User: The target is a bacterial DUF1499 domain-containing protein, with this sequence: MSSEQLGVKQGKLAPCPDKPNCVSSQSTSEKNGMEPISYNGTAEDALTKLKSILTNRDRTKVVEADTHYIRAEETSKLMKFVDDIEFYIDTAGEHIHFRSASRKGYSDFGVNKKRMEEIKEAFEK

The starting design is a 64-residue minibinder: HLSREEAIEDFIDILRAEQIEHPEVREAIEAGDYAGAIRRLERFPHSPRLRAAKRALVEALRAQ

Where do they meet?

Reply: Mostly at two target loops, one carrying K77, L78 and M79, the other Y106 through G110, along with strand residues S76, F81, D83 and S102. The binder's first helix supplies much of the contact, while the following loop and second helix gather around target F109. Structures and outcomes here are computed rather than measured, with each mutation's effect inferred from the modelled interface.

User: The first candidate has R16L, E21K and E30D. How does it compare with the start?

Reply: It ranks far lower, with no reliable placement on the target. In the starting baseline, binder R16 lies against target F81, D108 and F109, forms a salt bridge with D83 and hydrogen-bonds to S102. Leucine cannot make those polar bonds, a plausible cause, although binder positions 21 and 30 change too.

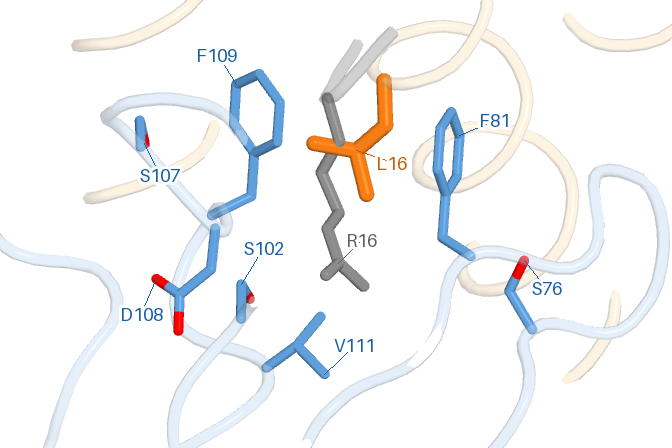
R16L near target F81, S102, D108 and F109, with the old side chain gray, the new one orange and target residues blue. Each close-up shows one of several predicted models, with close polar atoms joined by dashes; only those that persist from model to model count as bonds in the text.

User: What about D13N with E21D?

Reply: The calculation strongly disfavors the pair. Binder D13, in the first helix, hydrogen-bonds to target S76 and the backbone of L78 and M79, whereas asparagine only grazes that loop. A charged carboxylate may suit this cluster of partners better than a neutral amide. Binder D21 still meets target Y106, but binder I14 and I20 lose their hydrophobic contacts.

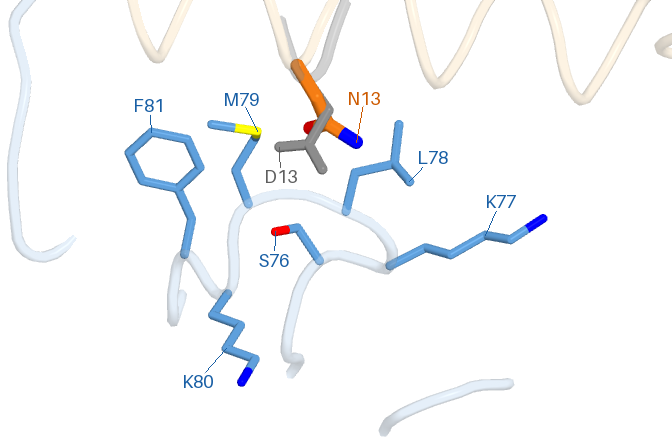
D13N beside target S76, L78 and M79.

User: And I12H with L15Y?

Reply: Predicted affinity falls sharply, and the binder's position becomes uncertain. Both sites are in the first helix, where I12 skims target D108, F109 and V111, and L15 rests against F109. Larger or more polar rings may fit poorly around that phenylalanine, but their effects cannot be separated.

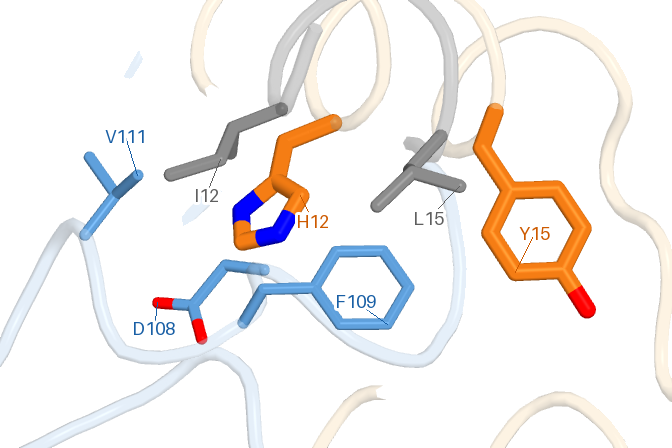
I12H and L15Y near target D108, F109 and V111.

User: How does E21K with R49T fare?

Reply: It is predicted to be neutral, so the baseline stays. Binder loop residue 21 leans on target Y106 as either glutamate or lysine, suggesting that the contact relies on the side chain's carbon stretch more than its charge. In the fourth helix, threonine gives up R49's faint touch on target M79.

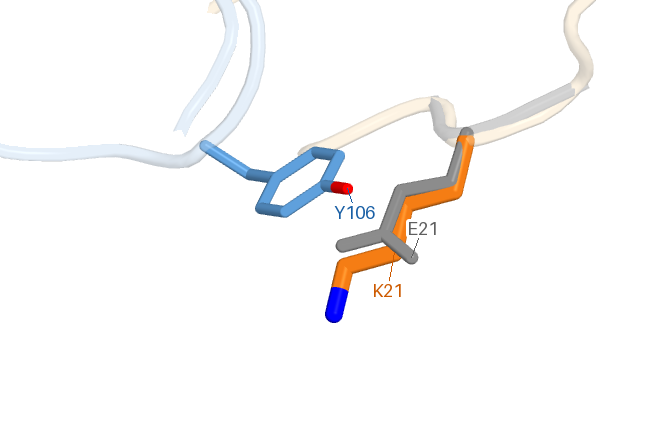
E21K beside target Y106.

User: What happens with D10M, R16Y and E30M?

Reply: Together they are predicted to be very harmful, leaving no dependable bound arrangement. Methionine cannot keep binder D10's salt bridge with target K77, and tyrosine cannot keep R16's with target D83. Removing both charge pairs may be the problem, though E30M also alters a residue next to target F109 and G110.

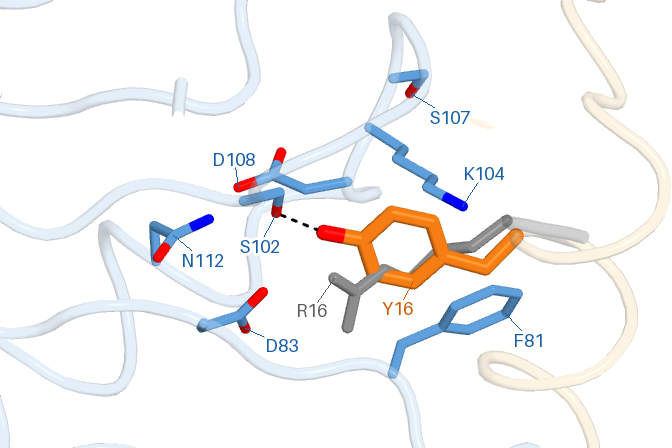
R16Y among target F81, D83, S102 and D108.

User: Suppose D13N comes with L15W and I20K.

Reply: That candidate ranks far below the baseline and has no convincing docked structure. Binder position 13 again loses its carboxylate, while L15 and I20, both hydrophobic neighbors of target F109, become a bulky ring and a charged chain. Any of these could be responsible.

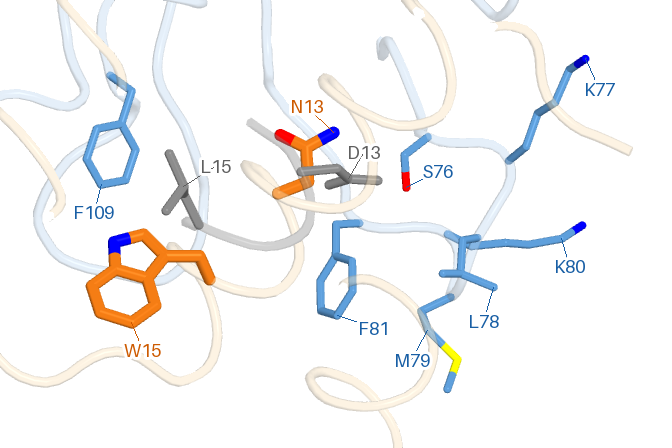
D13N and L15W with target S76, L78, M79 and F109.

User: What do R16K and K54M do?

Reply: The ranking is essentially unchanged, and neither is kept. Binder K16 still lies against target F81 and F109 but lacks arginine's bonds to D83 and S102. Elsewhere, binder I12 gains contact with target F109 and binder R49 with target M79, perhaps compensating, while binder I20 leaves F109 and E30 approaches the like-charged target D108. Position 54, in the fourth helix, makes no lasting target contact either way.

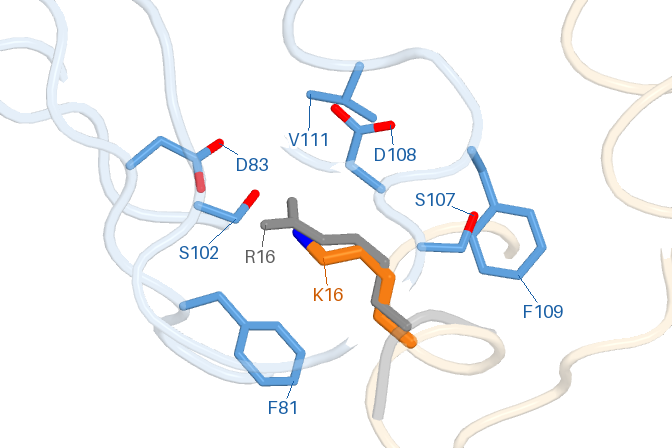
R16K near target F81, D83, S102 and F109.

User: How about E9R, A17L and R26F?

Reply: The set is predicted to be strongly deleterious, and no trustworthy complex emerges. Binder E9 forms a salt bridge with target R59, so arginine would put like charges together. Leucine may also crowd the spot where binder A17 meets target M79 and F81, and R26F changes a second-helix neighbor of target F109.

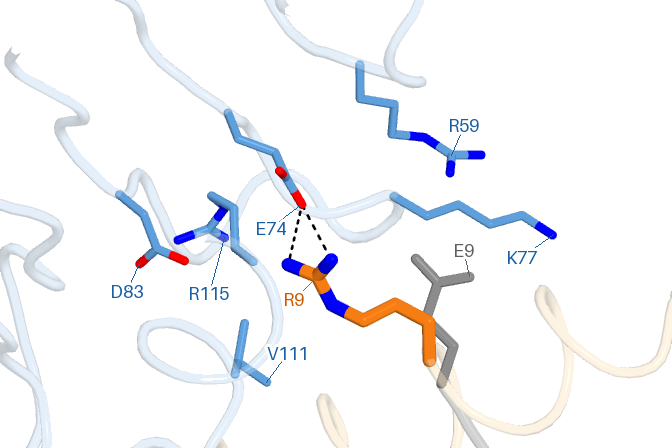
E9R near target R59 and K77.

User: And E9Y, A17M and E30N?

Reply: Predicted affinity drops a long way. Binder Y9 trades the bridge to target R59 for hydrogen bonds to R57 and E118 and contact with V111 and K114. Binder M17 still meets target M79 and F81, but N30 only brushes target F109 and G110, and binder I20 and E21 lose F109 and Y106. The binder seems to shift, with its new contacts failing to repay those lost.

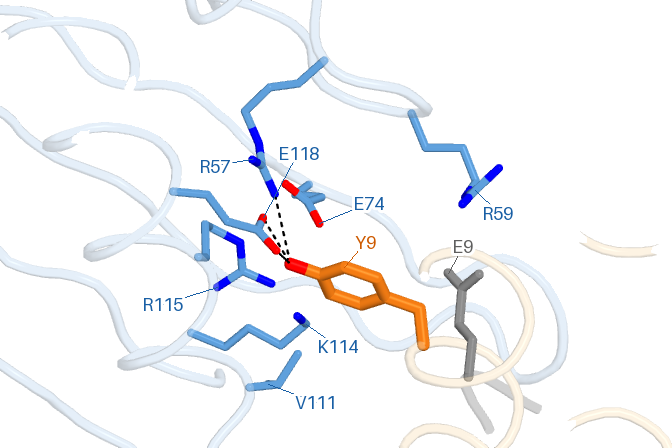
E9Y among target R57, R59, V111, K114 and E118.

User: What does E21K give alongside K54M?

Reply: This pair ranks higher and becomes the baseline. Binder K21 lies against target Y106 just as glutamate does, and M54 stays clear of the target, so the contacts do not explain the gain. Each mutation also appears in a neutral candidate, and neither can claim the credit alone.

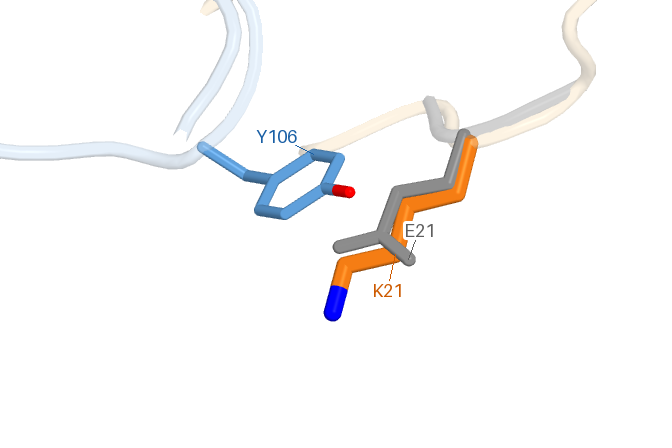
E21K next to target Y106.

User: On that baseline, what about I29V, E30M and F44E?

Reply: They are predicted to be beneficial, and all are carried forward. In the second helix, binder V29 keeps the contact with target F109 and M30 keeps that with G110, while loop residue 44 has no steady target partner. Binder R26 gains a hydrogen bond to target S107 and a salt bridge with D108, though R16 loses touch with F109. Removing the charge at 30 may help R26 engage the acidic D108, but no candidate isolates that effect.

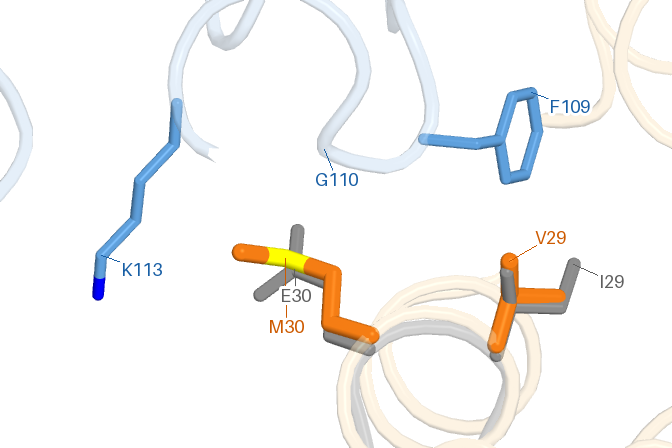
E30M and I29V beside target F109 and G110.

User: How do E6P, L15K and R49E fare?

Reply: They are heavily disfavored by the calculation, which cannot place the binder with confidence. Lysine puts a charge where binder L15 covers target F109, and proline may distort the first helix. Binder E6 and R49 have only glancing contacts, with target K77 and M79 respectively.

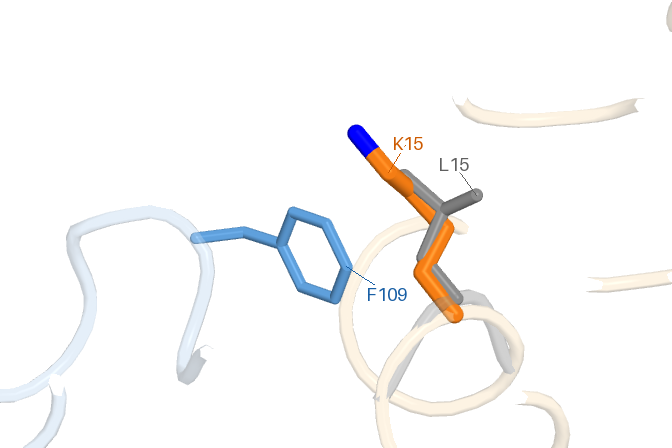
L15K next to target F109.

User: What about R16K with I20V?

Reply: Predicted affinity falls. Binder K16 touches target F81, D108 and F109 but forfeits the bonds to D83 and S102, while V20 still reaches F109. Binder R26 also loses its bridge to target D108, and binder E9 its contact with target K77. The thinner polar network may account for the decline.

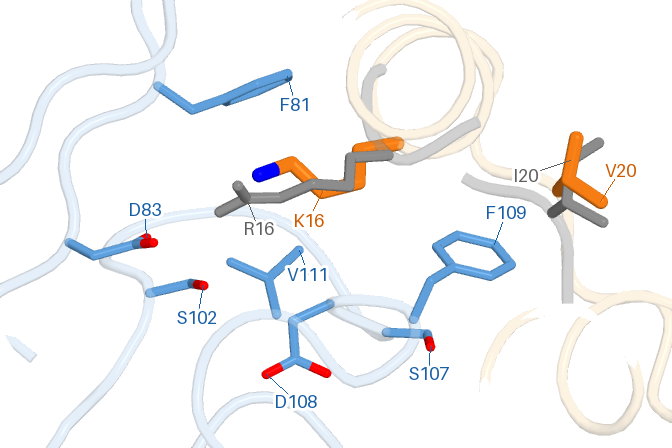
R16K and I20V with target F81, D83, S102 and F109.

User: And R16K with I14L?

Reply: This also ranks lower than the baseline. Binder L14 rests on target L78 as isoleucine does, while K16 again lacks the bonds to target D83 and S102. Binder R26 adds a hydrogen bond to target P20's backbone, and binder E9 slips off target K77. The shared R16K is a suspect, though its earlier neutral result argues for caution.

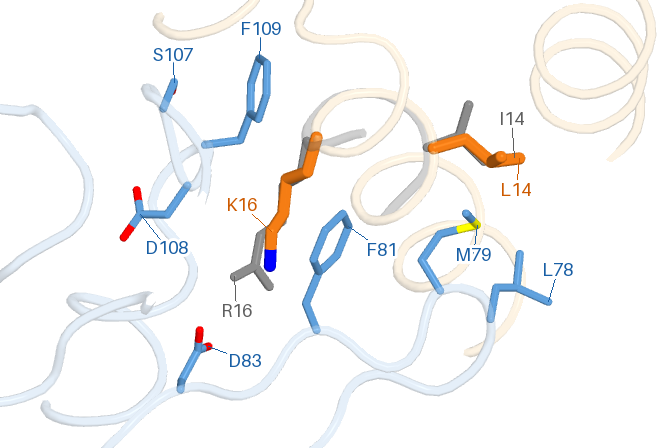
R16K and I14L near target L78, F81, D83 and F109.

User: What if R16K joins D10N and E59R?

Reply: The combination is predicted to be harmless, but the baseline is retained. Binder N10 stays against target L78 without the salt bridge to K77, K16 again misses target D83 and S102, and binder residue 59 has no stable target contact. The contacts leave the lack of a penalty unexplained, but neither salt bridge appears indispensable.

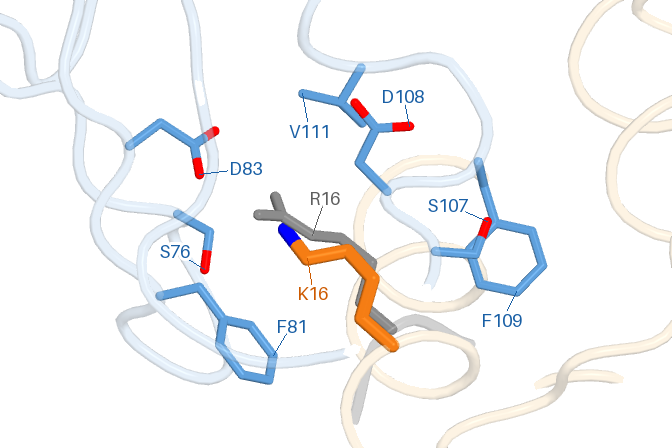
R16K beside target F81, D83, D108 and F109.

User: How does a candidate with E6N, A17L and M30Q do?

Reply: It ranks much lower. Binder N6 still just skims target K77, L17 meets target M79 and F81, and Q30 touches target F109 and G110. However, binder R26 loses its bonds to target S107 and D108. Every candidate that enlarges A17 fares badly, hinting at limited room there, although other mutations always come with it.

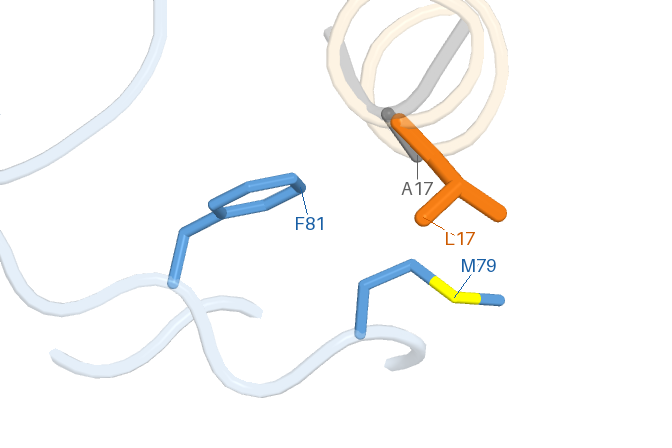
A17L against target M79 and F81.

User: Which design comes out best overall?

Reply: The one carrying E21K, I29V, E30M, F44E and K54M, which ranks above the start and has a confidently predicted interface: HLSREEAIEDFIDILRAEQIKHPEVREAVMAGDYAGAIRRLEREPHSPRLRAAMRALVEALRAQ

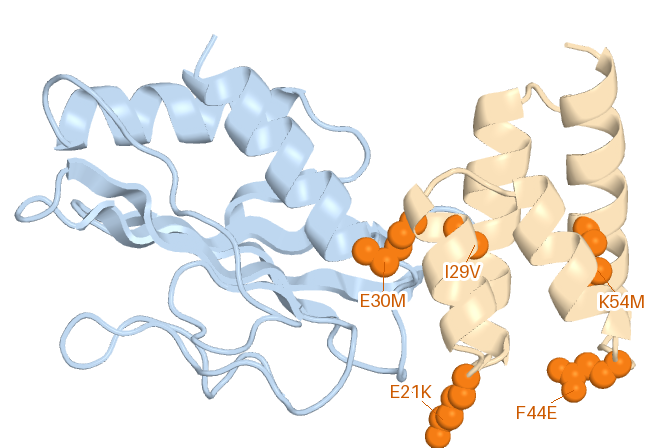
The whole final complex, with the target pale blue, the binder pale orange and side chains that differ from the start as orange spheres.

User: What does this target want from a binder?

Reply: The predictions favor a first helix that combines precise polar contacts with compact hydrophobic ones. That means aspartate at binder position 13 for target S76 and the L78 and M79 backbone, alanine at 17 against target M79 and F81, and an aliphatic residue at 14 for target L78. Arginine at 16 reaches target D83 and S102, and candidates with lysine there at best break even. Acidic residues at 9 and 10 pair with target R59 and K77, though the latter pairing can be spared.

Around target F109, the favored design places aliphatic side chains at binder 15, 20 and 29. Binder R26 bonds to target S107 and D108, M30 sits by target G110, and K21 lies along target Y106.

The calculations argue against neutralizing binder D13, enlarging A17, stripping the positive charge from 16, replacing E9 with arginine or tyrosine, and putting rings or charges at 15. Since all these mutations come in combinations, each warning is an inference rather than an isolated effect.